Minibinder substitutions against an Apibacter GyrI-like domain-containing protein

Target sequence: MKNLETIQEFSIIGISVRTNNTDNNASVDLGVLWERFYLENIRNQITNRISEDIYCVYTDYASDYKGEYTAIIGYKVDSIDFIPDGMTSCSISQGNFLKYNLKGNIASVASVWQKIWAEDSVLNREYSADFDVYKSISTDIDHIDMDVFVAVSLR

Starting binder sequence: MFFEFYFDFNEDLTDENRVKLFKARVNLLKRYFSKQKDDEDPDVSEYAEPLAKQTYARAREMLKEVDDEEIRKKLSKLIKEIEELLREHQ

A model of the two together, with the target as the first chain:
């Protein structure tokens, strides 16, 4: 299920990697980035979080989904005036996004992104920044509650 | 826990990409354990050992099912590296 939403400007701080979707490079690079996120205790280093939801932002696209992009895993913050060593910030401008809500198991995330890529030619994507929002998960992997936001142009 | 989430997220990897992920993870764990003496963050310490043990178990399970000799050599090397990491750090 997807809905069009206007999202107000916000910023995140997190750790990043440059990757691409060819030959499962993103699956490996993002997997390692998630492992760094926990092993380096990134949550505790970002002290001005305004939400406990974890954001994974895809930005700095070289072209479309077939090219290179930067992935950032972190938290929504009230200021980017201080950025811890080894981290980066990203500010997402106010814009229109297609929101996909996913409830169920983790396999649904890959399925949603596969659908988005298959529909790329008709979604009118901006390739400014897109993001996943991982809501607090207190139970098992079959009870994921997360959103995927894809930037689109209304023109 | 998130450990289960991101491992399941990678379930569709080929054998070669699974080994690539395991190798990158072991290299990350080596860097963490080399800094352990000065690490005063117990939350980071709590994640590293379980991740190493899980990777060890999964690599051994994979070695039982894979026929490709080059992948088997890489898995055997990784298993030995993880054993050394776990022995040196309890």
């Amino acid at each position: 299920m997807k809905n069009l939403e206007t999202i107000q400007e916000f910023s995140i701080i997190g750790i990043s990697v440059r990757t691409n979707n060819t030959d499962n490079n993103a699956s490996v690079d993002l997997g390692v980035l998630w492992e760094r996120f926990y092993l380096e205790n990134i949550r505790n280093q970002i002290t001005n979080r305004i939400s406990e939801d974890i954001y994974c932002v895809y930005t700095d696209y070289a072209s479309d989904y077939k090219g290179e992009y930067t992935a950032i895993i972190g938290y929504k913050v009230d200021s980017i005036d201080f950025i811890p060593d080894g981290m980066t910030s990203c500010s997402i401008s106010q814009g229109n996004f297609l929101k996909y809500n996913l409830k169920g198991n983790i396999a649904s995330v890959a399925s949603v992104w596969q659908k988005i890529w298959a529909e790329d030619s008709v979604l009118n994507r901006e390739y400014s920044a897109d993001f996943d929002v991982y809501k607090s998960i207190s139970t098992d992997i079959d009870h994921i509650d997360m959103d995927v936001f894809v930037a689109v142009s209304l023109r | 826990m998130f450990f289960e989430f991101y491992f399941d997220f990678n379930e569709d990897l080929t054998d070669e990409n699974r080994v690539k992920l395991f190798k990158a993870r072991v290299n990350l764990l080596k860097r963490y354990f080399s800094k352990q003496k000065d690490d005063e963050d117990p939350d980071v310490s709590e994640y590293a050992e379980p991740l190493a043990k899980q990777t060890y178990a999964r690599a051994r399970e994979m070695l039982k099912e894979v026929d490709d000799e080059e992948i088997r050599k890489k898995l055997s090397k990784l298993i030995k590296e993880i054993e050394e990491l776990l022995r040196e750090h309890q």

All structures and effects on binding described here were computed, and none was measured in an experiment.

1. The Phe2→Asn candidate had predicted binding on par with the baseline, the best design so far. In the binder's N-terminal loop, Phe2 had rested against target Tyr38, whereas Asn only grazed target Thr139 and Ile141. The aromatic contact appeared dispensable, and Phe2 was retained.

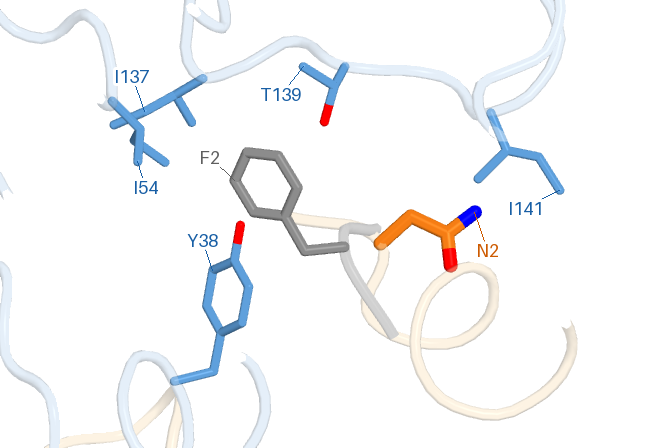
Binder Phe2→Asn near target Tyr38, Thr139 and Ile141, with the old side chain in gray, the new one in orange and target residues in blue. Each close-up shows one of several predicted models, with close polar atoms joined by dashes; only those that persist from model to model count as bonds in the text.

2. With Phe2→Asp, predicted binding held steady. The substitution gave up the contact with target Tyr38 and put a negative charge near target Asp140. Like charges repel, but a loop end may have enough freedom to limit the cost. The baseline stayed.

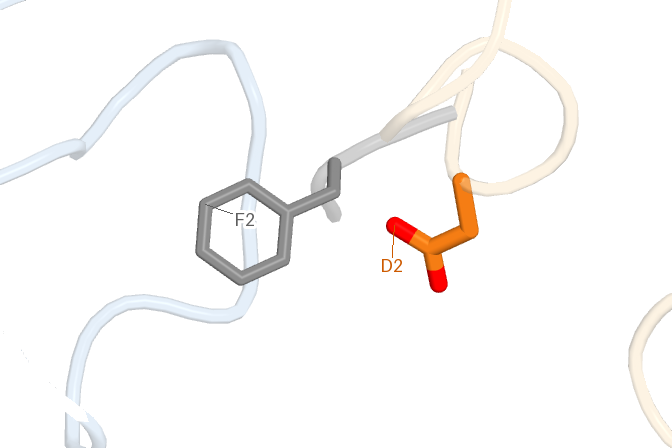
Binder Phe2→Asp, with the old binder overlaid on the new pose and no target residue close enough to draw.

3. The sequence containing Asp8→Ser was predicted to bind about as tightly as the baseline. Neither side chain at this loop position made a lasting contact. Binder Met1 now reached target Thr139 and binder Leu13 reached target Val28, without evident benefit, and the substitution was not kept.

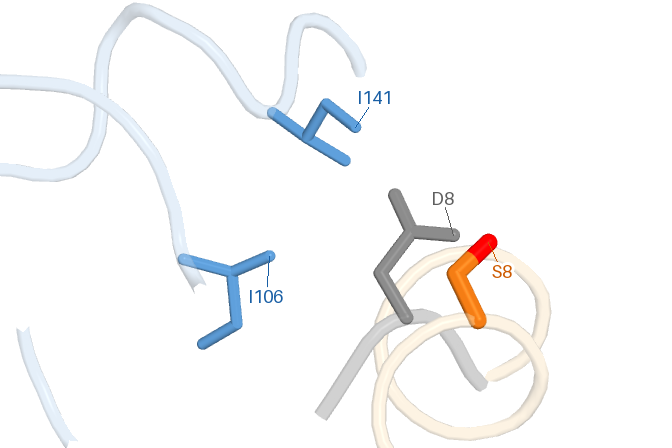
Binder Asp8→Ser, shown with target Ile106 and Ile141.

4. Leu21→Trp was modelled as tighter than the baseline. From the binder's first helix, Leu had touched only target Val28. Trp spread across Val28, Gly31, Val32 and Glu35 of the target helix and hydrogen-bonded to Glu35, while binder Phe2 picked up target Asp140. Glycine leaves room on a helix surface, which probably suited a broad ring that can also donate a hydrogen bond. This became the baseline.

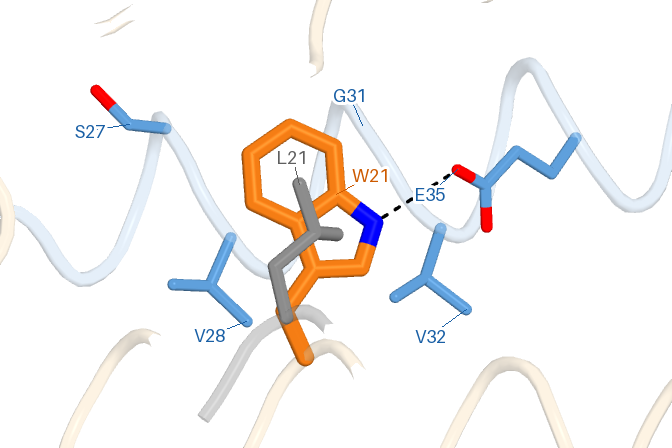
Binder Leu21→Trp beside target Val28, Gly31, Val32 and Glu35.

5. The model indicated that Lys20→Arg strengthened the interface. Lys, also in the first helix, had simply leaned on target Val28. Arg preserved that contact and added a salt bridge to target Asp29 and a hydrogen bond to target Asn25. Its longer reach and multiple hydrogen-bond donors probably let it engage both. Binder Tyr47 also met target Leu39. Arg20 was carried forward with Trp21.

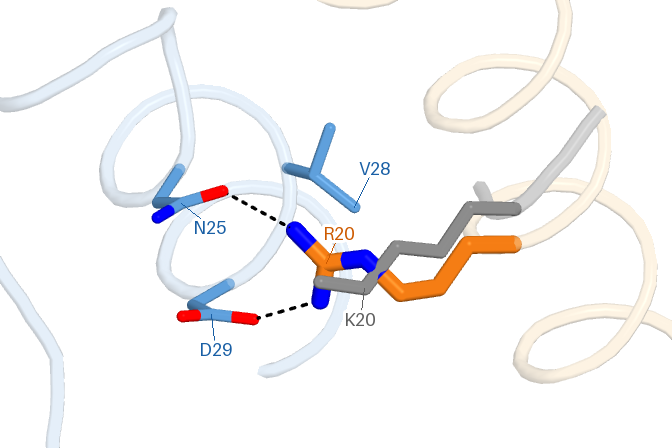
Binder Lys20→Arg with target Asn25, Val28 and Asp29.

6. Predicted binding of the Phe2→Met candidate matched the baseline. By this stage Phe2 only brushed target Thr139, and Met found no stable partner, so there was apparently little to lose. Phe2 stayed.

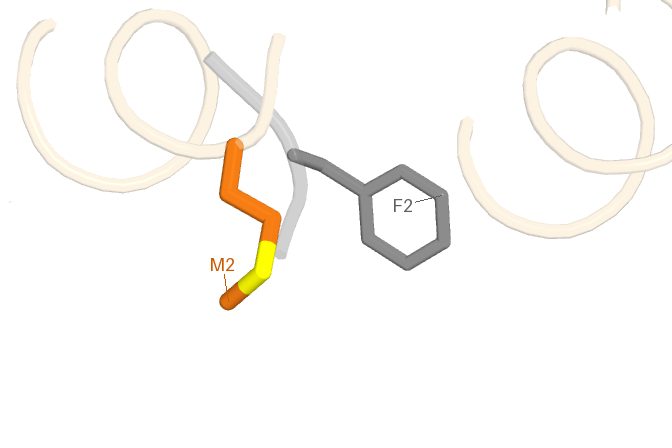
Binder Phe2→Met, with no target residue near enough to draw.

7. For Phe5→Pro, expected binding was essentially unchanged. Neither loop residue engaged the target consistently. The contacts of binder Tyr6 with target Ile106 and of binder Tyr32 with target Leu39 disappeared at no clear cost. The substitution was not adopted here.

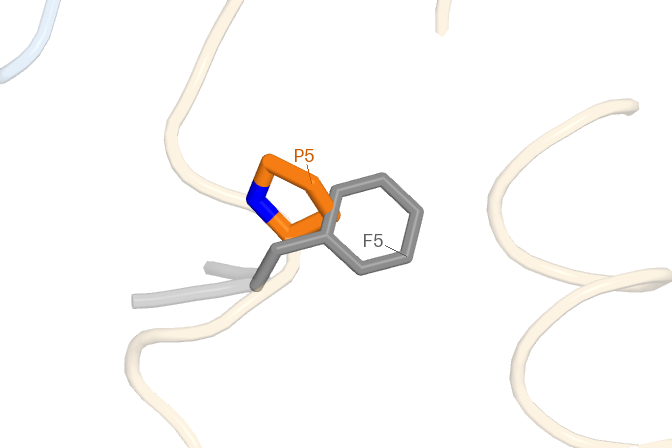
Binder Phe5→Pro, with no target residue within drawing range.

8. The sequence containing Met1→Ile, Phe2→Tyr, Leu13→Pro and Leu29→Met was predicted to bind far more loosely. Position 1 remained free, and Tyr2 only skimmed target Tyr38 and Ile141. Pro13 lost leucine's loop contacts with target Asn24 and Val28, and Met29, in the first helix, lost target Leu39. The binder shifted: its Asn17 and Arg20 left target Val28, its Phe7 moved onto target Ser27 and Val28, and Arg20 replaced Asn17 in bonding to the target Asp23 backbone. Losing the two leucines was a plausible cause, though no substitution was isolated. None was kept.

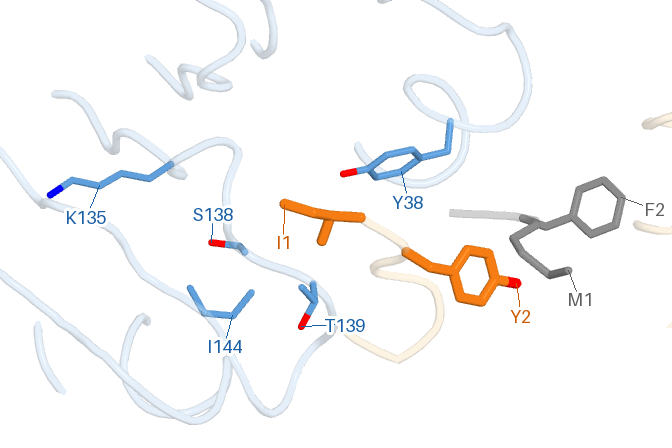
Binder Phe2→Tyr and Met1→Ile with target Tyr38, Thr139 and Ile144, the old binder overlaid on the new pose.

9. Arg20→Ile came out far looser than the baseline in the prediction. Arg had tied together target Asn25, Val28 and Asp29, but with Ile the binder could not be placed reliably, so its contacts were unknown. A short, branched hydrocarbon can supply neither the salt bridge nor the hydrogen bond, which may explain the drop. Arg20 remained.

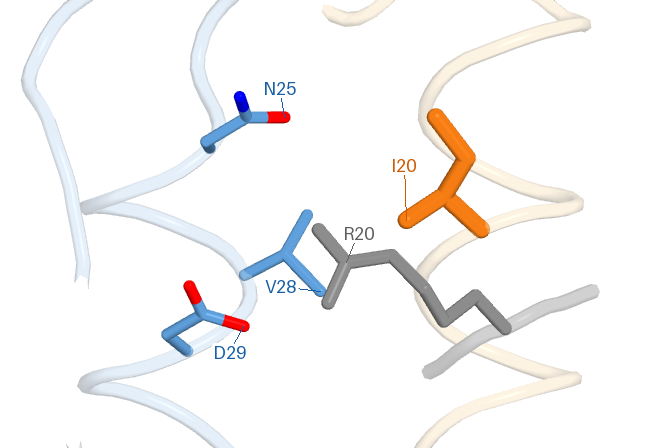
Binder Arg20→Ile, shown with target Asn25, Val28 and Asp29.

10. In the model, Glu4→Asn left the interface about as strong as before. Glu, in the N-terminal loop, had lain against target Glu35, and Asn had no regular partner. Contact between two acidic residues was probably worth little. The baseline was unchanged.

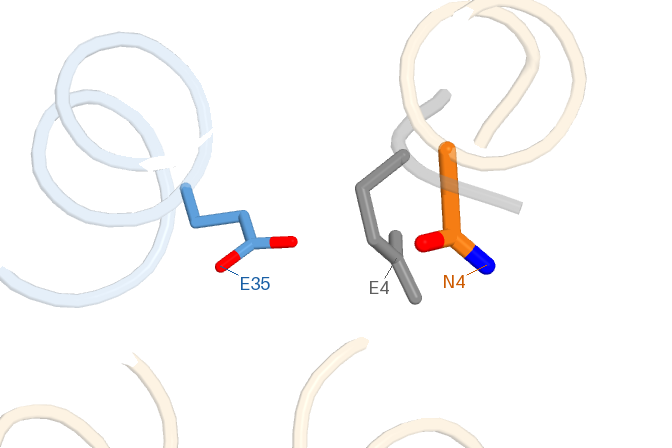
Binder Glu4→Asn near target Glu35.

11. The candidate combining Tyr6→Ala, Leu28→Ala, Thr55→Ser and Ile82→Leu had much weaker predicted binding. Tyr6 had covered target Ile106 and Ala107, whereas Ala just reached target Gly31. Leu28, in the first helix, had spanned target Glu35, Arg36 and Leu39, and Ala kept only Leu39. Positions 55 and 82, in the second and third helices, had no lasting target contact either way. Binder Asp41 lost its hydrogen bond to target Asn41, and binder Arg31 approached the like-charged target Arg36. The reduced bulk at 6 and 28 was a likely cause, but the effects could not be separated. The set was dropped.

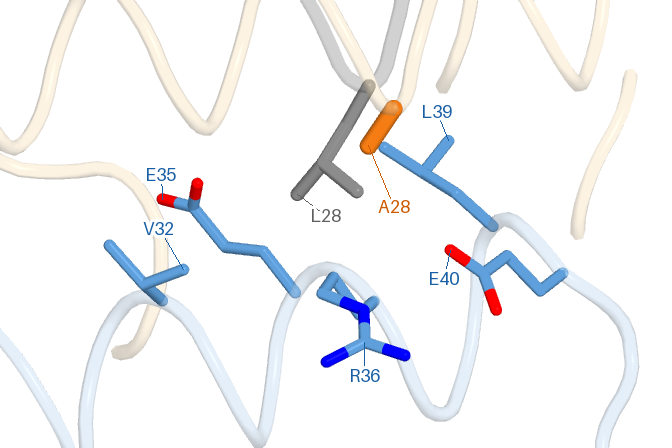
Binder Leu28→Ala facing target Glu35, Arg36 and Leu39.

12. With Phe3→Tyr, Asn10→His, Arg20→Gln and Leu28→Trp together, predicted binding deteriorated sharply. Tyr3 left the hydrophobic group of target Trp34, Tyr38 and Ile106 for Glu35 and Leu39. His10, in the loop, settled against target Ser27, which Asn had only grazed. Neutral Gln20 lost the salt bridge to target Asp29 and the hydrogen bond to Asn25. Trp28 gained a hydrogen bond to target Glu40 but left Glu35, and in the altered pose binder Leu29 and Tyr32 lost target Leu39. The result was consistent with a need for Arg20, although any of the four could have contributed. None was retained.

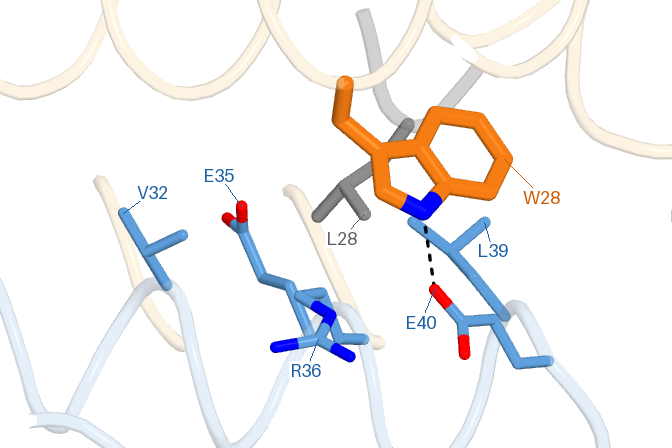
Binder Leu28→Trp with target Glu35, Arg36, Leu39 and Glu40.

13. The sequence containing Glu4→Asn, Phe5→Pro, Tyr6→Phe and Asp43→Glu was predicted to bind more tightly. Asn4 hydrogen-bonded to the backbone of target Gly31, and both it and Pro5 lay against target Trp34. Phe6 moved from tyrosine's site at target Ile106 and Ala107 to Ser27, Leu30, Gly31 and Trp34. Position 43, in the second helix, stayed clear of the target. Asn4 and Pro5 had each been neutral alone and had made no such contacts. The loop may have reseated cooperatively, with proline restricting its shape and phenylalanine suiting a nonpolar patch, but no single substitution could be credited. All four entered the baseline.

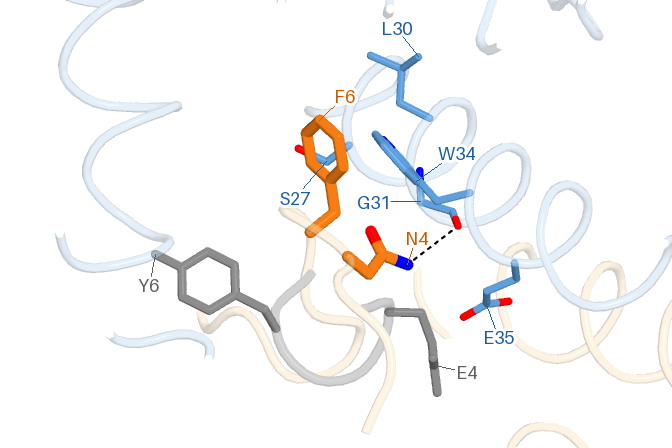
Binder Tyr6→Phe and Glu4→Asn with target Leu30, Gly31, Trp34 and Glu35, the old binder overlaid on the new pose.

14. The combination of Phe3→Met, Trp21→Phe, Leu29→Asn and Leu51→His was modelled as far looser than the baseline. Met3 kept its backbone hydrogen bond to target Tyr38 but exchanged Trp34, Ile106, Tyr134 and Ile144 for the stretch around Thr139. Phe21, smaller and without a ring NH, only brushed target Glu35, and Asn29 lost target Leu39. His51, in the second helix, added a hydrogen bond to target Glu35 and a contact with Leu39. The pose moved, and binder Asp41 lost its bonds to target Asn41 and Asn44. The new polar contacts apparently could not offset these combined losses, and the baseline stood.

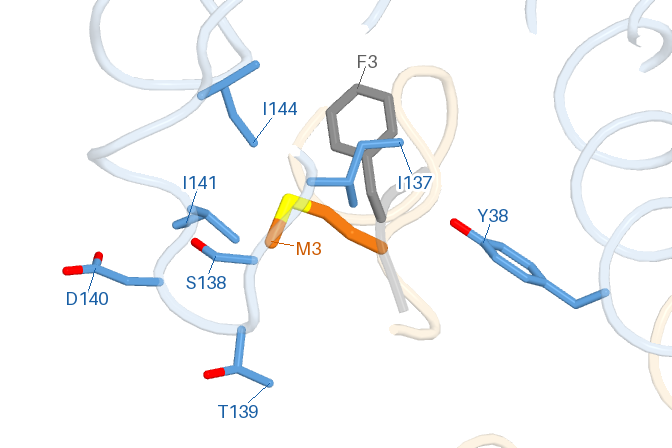
Binder Phe3→Met near target Tyr38, Thr139, Ile141 and Ile144.

15. The model indicated that Arg25→Ser weakened the interface. From the first helix, Arg had lain along target Glu35 and formed a salt bridge with it. Ser still made a hydrogen bond, which suggested that the charge, the long side chain or both were what mattered. Arg25 was retained.

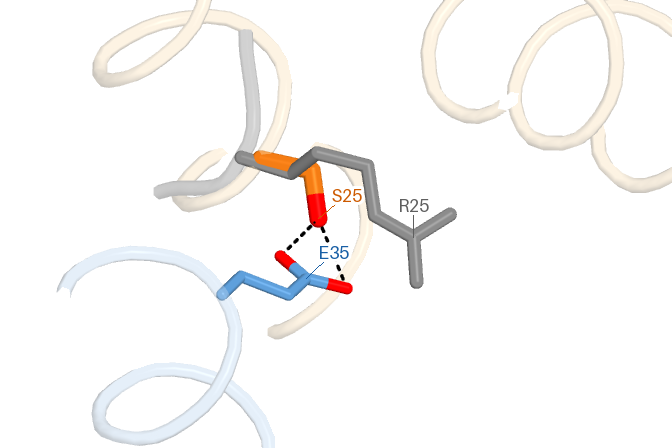
Binder Arg25→Ser opposite target Glu35.

16. The Leu13→Glu candidate had weaker predicted binding than the baseline. Leu had nestled against target Asn24, whereas Glu only skirted Asn24 and Ser27. The binder also shifted, with its Phe2 leaving target Tyr38 and its Phe3 leaving target Ile106 and Tyr134, although new loop contacts formed. A charged group may favor water over this site, but the local contacts did not explain the distant rearrangement. Leu13 stayed.

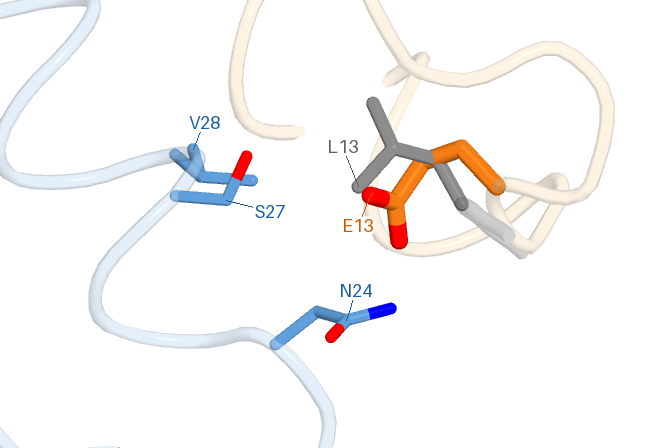
Binder Leu13→Glu with target Asn24, Ser27 and Val28.

17. For Phe3→Ser, Leu13→Glu, Arg20→Lys and Arg31→Asp together, expected binding fell steeply. Ser3 kept only faint contact with target Trp34 and Tyr38, and Glu13 hydrogen-bonded to target Asn24. Lys20 bonded to target Asn25 and the Asp23 backbone but lacked the salt bridge to Asp29. Asp31, in the first helix, lost a marginal contact with target Glu40. The pose changed, and binder Asn17 left target Asp23 and Val28. Glu13 and Lys20 had each ranked below the baseline residue in single comparisons, and losing the Phe3 ring probably added to the cost. The set was not kept.

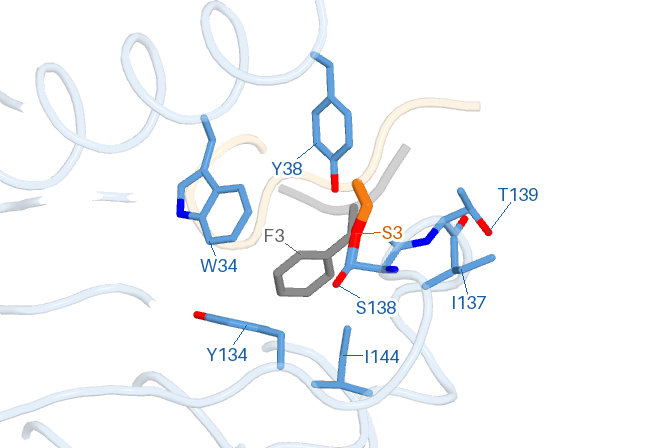
Binder Phe3→Ser with target Trp34, Tyr38, Tyr134 and Ile144.

The best design overall was candidate 13, carrying Glu4→Asn, Phe5→Pro, Tyr6→Phe, Lys20→Arg, Leu21→Trp and Asp43→Glu. It had a confidently modelled interface and far stronger predicted binding than the starting binder.

Final binder sequence: MFFNPFFDFNEDLTDENRVRWFKARVNLLKRYFSKQKDDEDPEVSEYAEPLAKQTYARAREMLKEVDDEEIRKKLSKLIKEIEELLREHQ

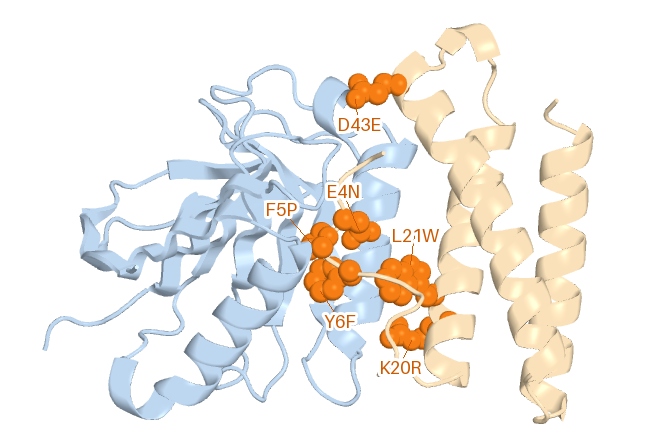
The final complex, with the target in pale blue, the binder in pale orange and side chains that differ from the start as orange spheres.

The predictions favored a binder that covered the target helix from Ser27 to Leu39 and paired with its acidic residues. The clearest evidence was for binder Trp21, a broad hydrogen-bonding ring over target Val28, Gly31, Val32 and Glu35, and for binder Arg20 and Arg25, long cationic side chains facing target Asp29 and Glu35. Binder Leu13 was preferred to an acidic residue beside target Asn24.

Combined substitutions gave less direct support for binder Phe3 among target Trp34, Ile106, Tyr134 and Ile144, for binder Asn4, Pro5 and Phe6 as a unit around target Trp34, and for binder Leu28 and Leu29 against target Leu39. Binder positions 2 and 8 tolerated the single substitutions tried. The predictions disfavored shortening or neutralizing the arginines at 20 and 25, placing Glu at 13, and combinations that stripped hydrophobic contacts, even when new hydrogen bonds appeared.